Designing a small binder against a Clostridium metallo-hydrolase

The chemical problem at this site is to cover a greasy surface while accommodating the polar groups around it. The target, a putative metallo-hydrolase from Clostridium sp., presents aromatic and aliphatic side chains, mostly on strands and loops, mixed with charged residues and backbone groups that need hydrogen bonds. All structures and binding outcomes here are computed predictions, not experimental measurements.

Target sequence: MKFIEQRKMAFGKMKRADHFLKEGDEFIFSGKKVEIIETPGHSRGSLSYYVDGLLFSGDVLFQNSVGRTDLPGGNMEELLYSIKEKLMKLPGETRVFPGHGPETTLAMEKAFNGYLR

Starting binder, a helical miniprotein of 71 residues: MSLKDMSVEEQRAYLDRLREEHDPESPSGQLVLWLNFSAIAEEPDLSEDLRARLEAEIAYYERKIEEIMAQ

In silico complex, binder last:
Amino acid sequence: MKFIEQRKMAFGKMKRADHFLKEGDEFIFSGKKVEIIETPGHSRGSLSYYVDGLLFSGDVLFQNSVGRTDLPGGNMEELLYSIKEKLMKLPGETRVFPGHGPETTLAMEKAFNGYLR
Amino acid sequence: MSLKDMSVEEQRAYLDRLREEHDPESPSGQLVLWLNFSAIAEEPDLSEDLRARLEAEIAYYERKIEEIMAQ
């Protein structure tokens, strides 16, 4: 069952959206390349998206908080690595749009987010 | 699961699940839905009625994110 379904998915479809956003995928938004960043820690499959100075962080980084890591696939050390070693390499003025809650910036979170200090 | 194997109602439910998982009123949800729906709208097996609706949603998400980019 599962093996046959996976073969059908791989064989019958170009760009099945339910499993296929990953680093290296090529999307252009309004003439700007969308950078897809693997940011595991909240879940193994957590992704963040960077385009034109905007970071869409989903459930990875929030204003004054970070994603929860107590569900299956969660790992705080991995999450903090994703944020500190991947997202914080972006310019500090990068505007951050979490999956819910208020907008922030990387500079503000680097300076004031208690999980990152 | 392949769209070819889904009824129109099953296709609609699949799209609704994506809207539930990614808030269409937040910028983050709008970008993720734009990415997913842009790919799904290319699928030949998607019903034409649903494709037309997706194309309208994709345009809406583009406008919302472009407004943010212009700030």

The binder meets the target mainly through its second and third helices. Every mutation is in the binder, and each variant is built from and compared with the template, meaning the best design so far. The starting binder is the first template.

1. Q: What follows from E66F and M69F, both in the third helix?
A: Predicted affinity is lower. Binder E66 lay against target F29 and S30 and hydrogen-bonded to S30, whereas F66 only grazes them. F69 keeps the methionine's partners, target F29, D52 and L54, and adds K32 and V51. The binder shifts, however, and its I65 leaves target F56. The extra aromatic surface may not repay these losses.

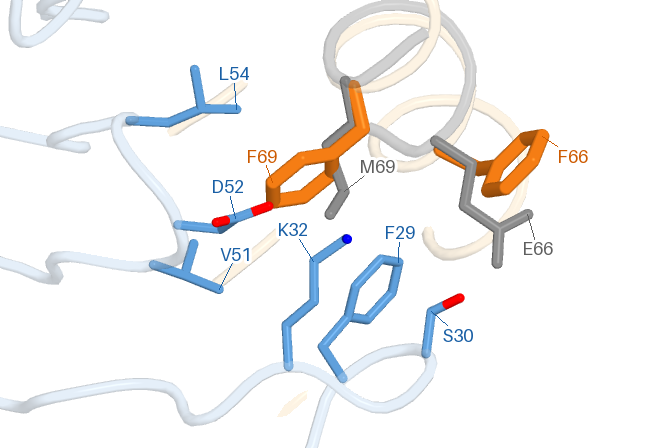
M69F and E66F near target F29, S30, D52 and L54, with old side chains gray, new ones orange and target residues blue. The close-ups each come from a single predicted structure, whose polar contacts are dashed; the text goes by what most predictions agree on, which may be fewer bonds.

2. Q: How does a variant with S28T, I40M, I65G and M69W fare?
A: It is predicted to weaken binding greatly. Binder I65 covered target F29 and F56, and glycine has no side chain to replace it, besides being a poor helix former. W69 reaches target F56 but gives up D52 and L54. T28 and M40 find target F56 and F20 respectively, while binder P27 slips off target F56 and F97. The gap at position 65 is one plausible cause.

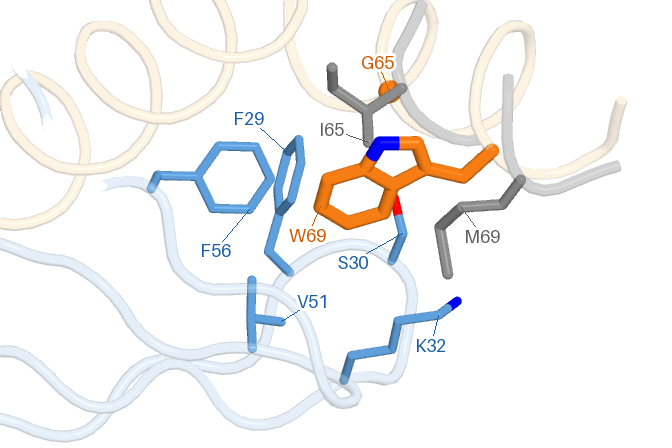
M69W and I65G near target F29, V51 and F56, with the old binder laid onto the new pose.

3. Q: What is the effect of combining Y14F, L35S, N36F and M69N?
A: They are predicted to destabilize the complex severely, and no reliable binding arrangement emerges. In the template, binder L35 rests on target L21, F27 and Y49, and M69 on target F29, D52 and L54. Making both smaller and polar probably removes hydrophobic support from two helices at once. The roles of Y14F and N36F, at positions near target A17, cannot be read.

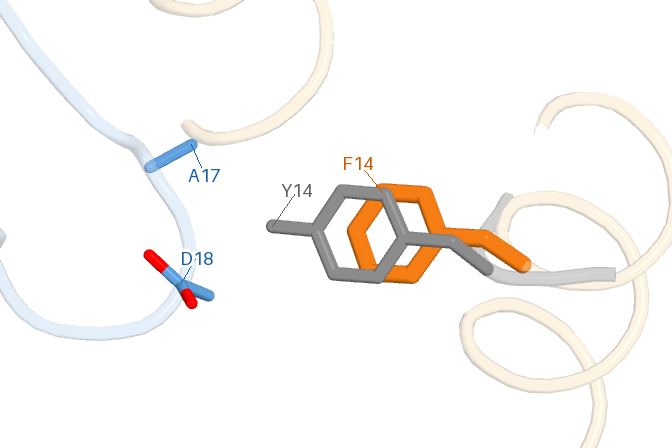
Y14F near target A17 and D18, with the variant laid onto the template's pose.

4. Q: What do Y61I, in the third helix, and Q71W, at the C-terminus, do?
A: They are predicted to impair binding. Binder Q71 hydrogen-bonded to target R95, which the tryptophan merely brushes, and binder I65 loses target F56. Neither residue at position 61 has a steady target contact. A glutamine amide, able to accept a hydrogen bond, seems the better partner for arginine.

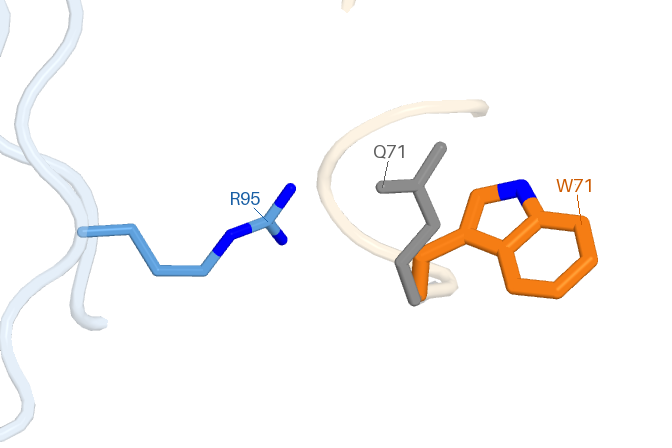
Q71W beside target R95.

5. Q: How do L31N and A39L, both in the second helix, affect the complex?
A: Predicted affinity is much lower. Binder L31 lay on target Y49 and F56, and N31 keeps only F56. L39 reaches target L21 and F27, where alanine made no steady contact. That gain is evidently insufficient, perhaps because placing an amide among aromatic rings costs it water without supplying good hydrogen-bond partners.

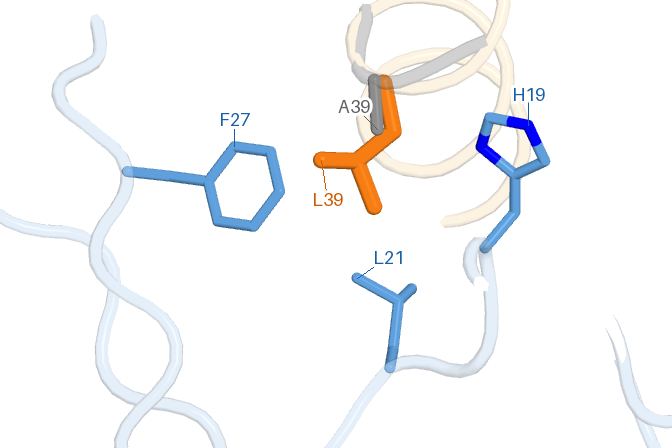
A39L near target H19, L21 and F27, with the old binder laid onto the new pose.

6. Q: What happens with W34K, N36I, E66A and I68A?
A: The set is predicted to weaken binding sharply. K34 stays on target F29 and hydrogen-bonds to the backbone of target I28, while I36 extends from target A17 to F20 and L21. The third helix loses much, though. A66 abandons target F29 and S30, and A68 gives up the isoleucine's packing on target L54 and F97 and its backbone hydrogen bond to R95. These truncations may outweigh the gains.

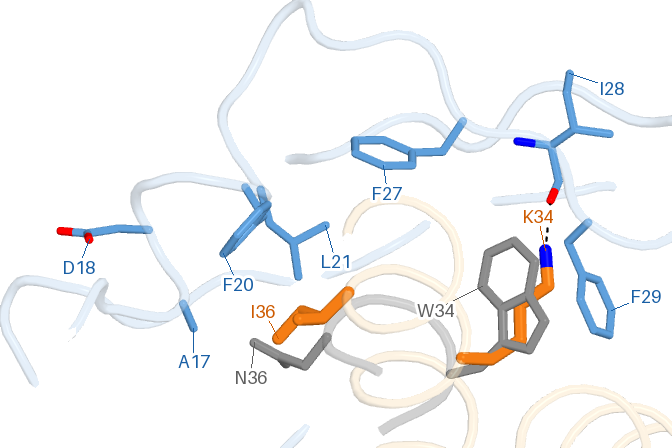
N36I and W34K near target A17, F20, L21, I28 and F29.

7. Q: What comes of pairing S28A with W34R in the second helix?
A: Binding is predicted to be heavily impaired. Like the serine, A28 only skims the target around F56 and F97. R34 still lies on target F29, and as the binder shifts, its L31 gains that ring while its E66 loses it. The contacts do not explain so large a drop, although arginine may cover a phenyl ring less well than tryptophan does.

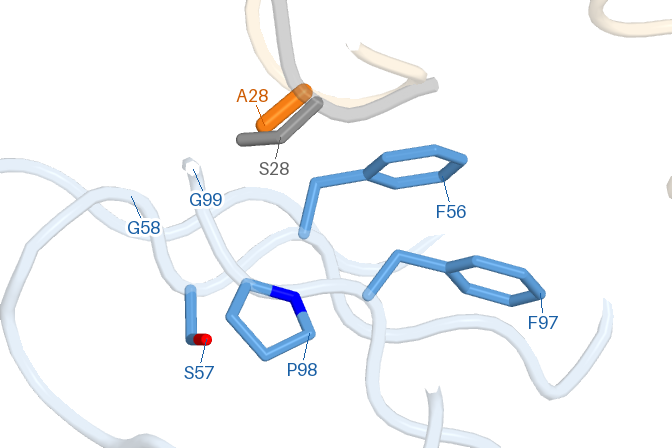
S28A near target F56, G58, F97, P98 and G99.

8. Q: Where do D5L, S26N, L31H and I65L leave the design?
A: Its predicted affinity is far lower. H31 retains target Y49 and F56, and L65 retains target F29 and F56. Position 5 stays clear of the target, and N26 only grazes its P98–G101 loop. Elsewhere, binder P27 loses target F56 and binder I68 loses target L54. Histidine may be too polar at position 31, even with the same neighbours as leucine.

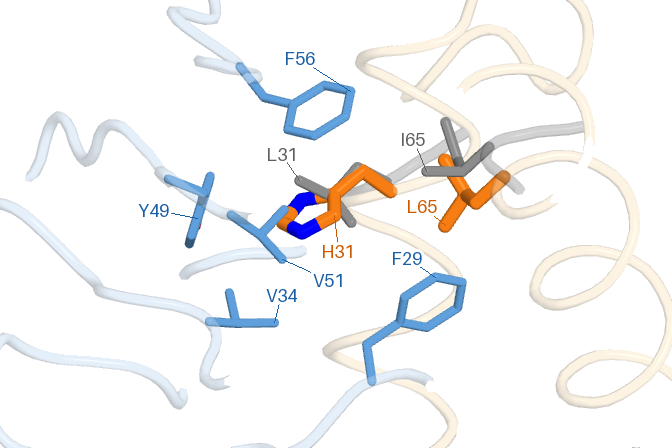
L31H and I65L near target F29, Y49 and F56.

9. Q: What is the result of S2D, S28T, L35V and E62M?
A: They are predicted to destabilize the complex. T28 improves on the serine's glancing contacts, meeting target F56 and G58 and hydrogen-bonding to the backbone of G58 and F97. M62 keeps target F29 and adds S30, while D2 has no steady partner. The shorter V35 holds target L21 and F27 but misses Y49, and binder I68 leaves target L54. Lost hydrophobic packing may outweigh the new hydrogen bonds.

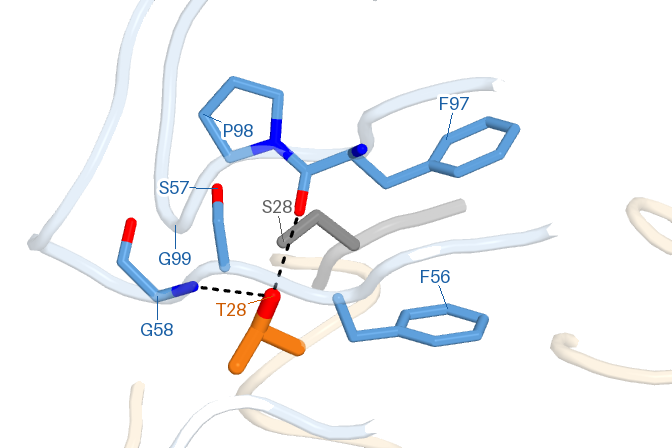
S28T near target F56, G58 and F97.

10. Q: How does the binder respond to L31Y and M69R?
A: The pair is predicted to weaken binding markedly. Y31 adds target V34 and V51 to Y49 and F56. R69 keeps the methionine's partners and forms a salt bridge with target D52. However, the binder moves, and its P27 and I65 both leave target F56. Burying a hydroxyl or a charge beside hydrophobic residues may cost more than these contacts return.

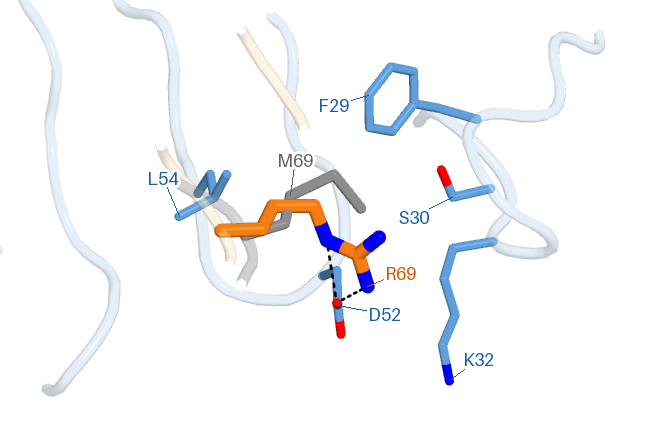
M69R near target F29, D52 and L54.

11. Q: What do S2D, E43W, D45W and M69D do together?
A: Predicted affinity is drastically lower, and the binder has no dependable placement. Positions 2, 43 and 45 are in loops and had little or no target contact, whereas binder M69 lay against target F29, D52 and L54. An aspartate there would put negative charge near D52 and remove hydrophobic cover. That is a likely cause, though it is not tested alone.

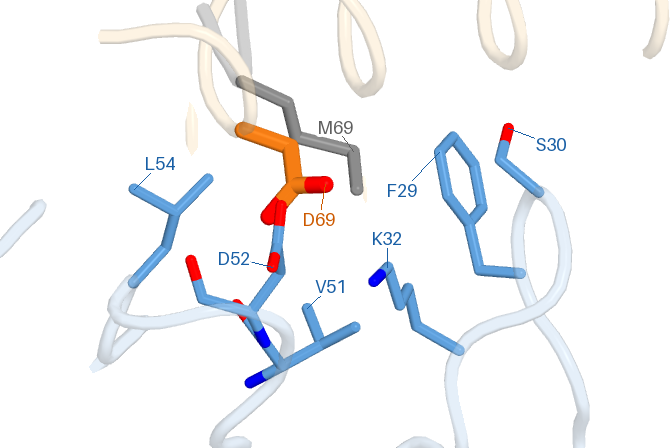
M69D near target F29, D52 and L54, with the variant laid onto the template's pose.

12. Q: What is the outcome of S26R, L31F, W34K and A41V?
A: They are predicted to impair binding substantially. R26 hydrogen-bonds to the backbone of target G101, and F31 adds target V34 and V51 to the leucine's contacts. K34 remains on target F29, and V41 makes no steady contact. Meanwhile, binder P27, L35 and M69 lose target F56, L21 and D52 respectively. All three variants so far with a positive charge at position 34 have fared poorly, which makes W34K a suspect.

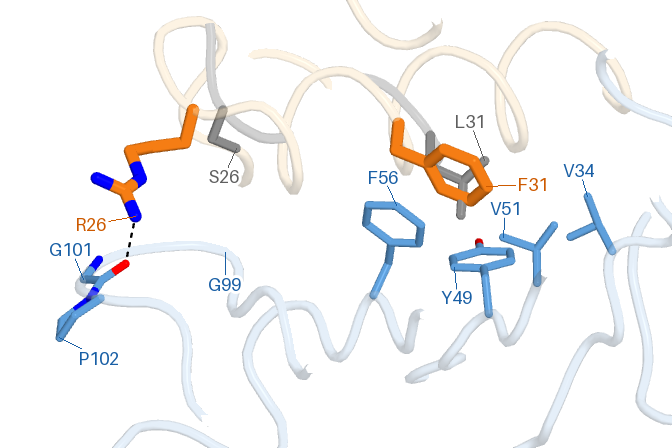
L31F and S26R near target V34, Y49, V51, F56 and G101.

13. Q: What happens when S28E accompanies L31F?
A: The pair is predicted to strengthen binding, and this variant becomes the template. E28 lies along target F56, G58, F97, P98 and G99, which serine hardly reached. F31 spans target F29, V34, Y49, V51 and F56, plausibly filling this hydrophobic patch better than leucine, without tyrosine's hydroxyl. Binder P27 loses target F56, but binder W34 gains target I28, and binder S38 and A39 gain target F27. The two mutations' shares cannot be separated here.

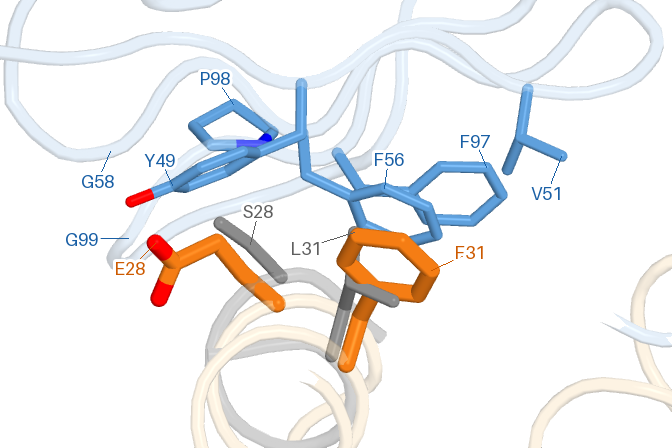
S28E and L31F near target Y49, V51, F56, G58 and F97.

14. Q: How do P27E and E66D perform on this template?
A: Predicted affinity is lower. E27 touches target F97, as the proline did. D66 preserves the contact with target F29 and the hydrogen bond to S30, but no longer nestles against S30. Binder E28, F31 and S38 lose target F97, F29 and F27 respectively. Aspartate's shorter reach or the loss of proline's rigidity could be responsible.

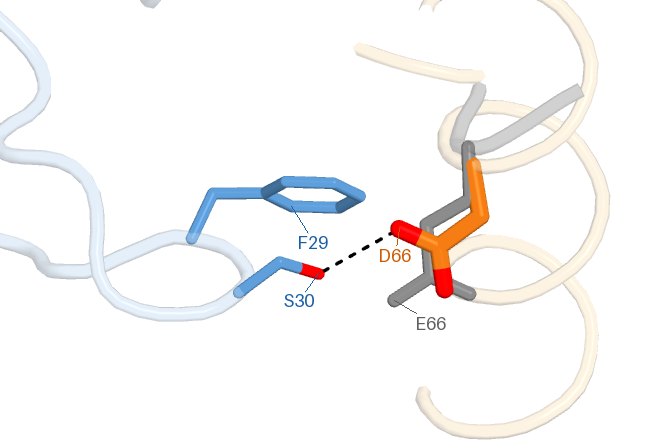
E66D beside target F29 and S30.

15. Q: What is the effect of Y14F, S26R, W34Y and A39L?
A: They are predicted to improve binding, and all four pass into the template. Where serine grazed target G99, R26 lies on G99 and H100 and hydrogen-bonds to the backbone of P98, G99 and G101. Arginine's several donors suit such exposed carbonyls. L39 adds target F20 to F27. Y34 keeps a ring on target F29 but loses I28, and F14 leaves target F20 and only brushes F11. R26 and L39 look the likeliest contributors, although each appeared earlier in an unsuccessful combination.

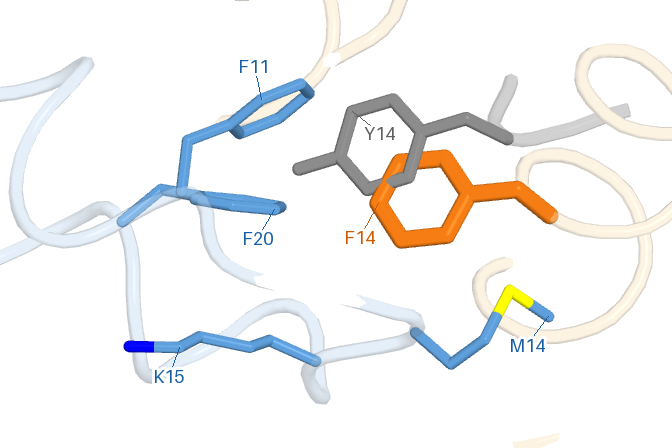
Y14F near target F11, M14, K15 and F20.

16. Q: What follows from M1H, E21F, F31L and E42F?
A: The variant is predicted to weaken binding. Back at leucine, position 31 holds only target Y49 and F56, losing F29, V34 and V51. F42 trades target I4 for R7, K8 and F11, while H1 and F21 have no steady partners. Binder M69 also leaves target S30 and L54. The result is consistent with phenylalanine fitting position 31 better, though other mutations contribute uncertainty.

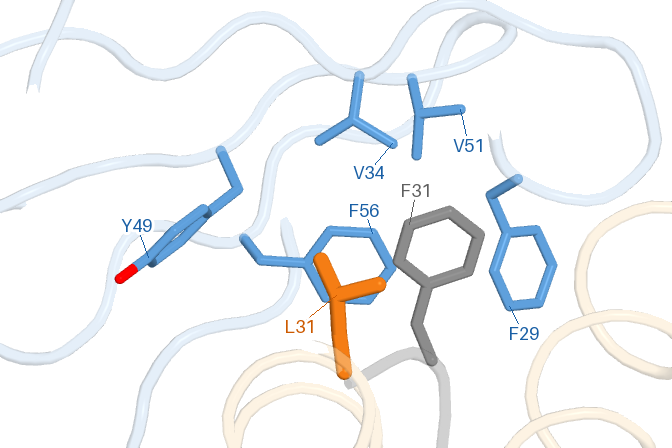
F31L near target F29, V34, Y49, V51 and F56.

17. Q: How do the N-terminal M1A and the third-helix I68F affect the design?
A: They are predicted to destabilize the complex strongly. Position 1 barely meets the target with either side chain. F68 retains target L54 and F97 but loses the backbone hydrogen bond to target R95. Binder R26, I65 and M69 also lose packing against target G99, F56 and S30 respectively. The larger ring may push the third helix out of place.

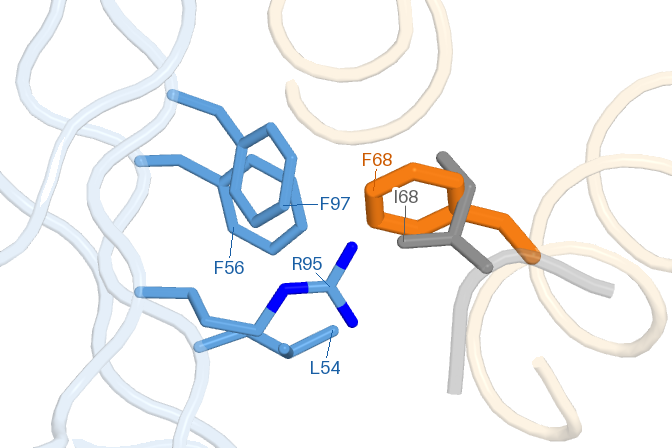
I68F near target L54, F56, R95 and F97.

The best design overall is variant 15, which carries Y14F, S26R, S28E, L31F, W34Y and A39L. Its predicted affinity is much higher than the starting binder's, and its interface is modelled with confidence.

Final sequence: MSLKDMSVEEQRAFLDRLREEHDPERPEGQFVLYLNFSLIAEEPDLSEDLRARLEAEIAYYERKIEEIMAQ

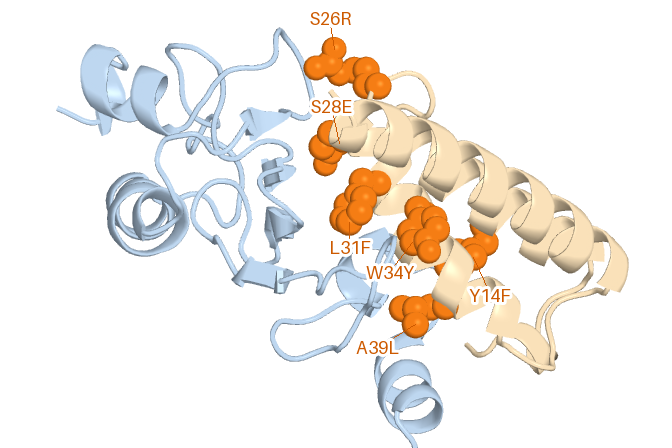
The whole final complex, with the target pale blue, the binder pale orange and side chains that differ from the start as orange spheres.

The predictions favor a hydrophobic second helix. Phenylalanine at binder position 31 covers target F29, V34, Y49, V51 and F56, and an aromatic ring at 34 lies on target F29. Leucines at 35 and 39 together cover target F20, L21, F27 and Y49. On the third helix, they favor isoleucine at 65 for target F29 and F56, isoleucine at 68 for target L54 and F97, and flexible, uncharged methionine at 69.

At the edges, the favored binder side chains are long and polar: R26 for the backbone of the target's P98–G101 loop, E28 alongside that loop, E66 for target S30 and Q71 for target R95.

The predictions disfavor variants with polar groups at 31, positive charge at 34, shorter side chains at 35, 65, 66 or 68, aromatic rings at 66, 68, 69 or 71, or polar or charged residues at 69. Because the mutations always came in groups, these preferences are inferences. New contacts often accompanied lower predicted affinity when existing ones were lost, so additions look most promising when both helices stay seated.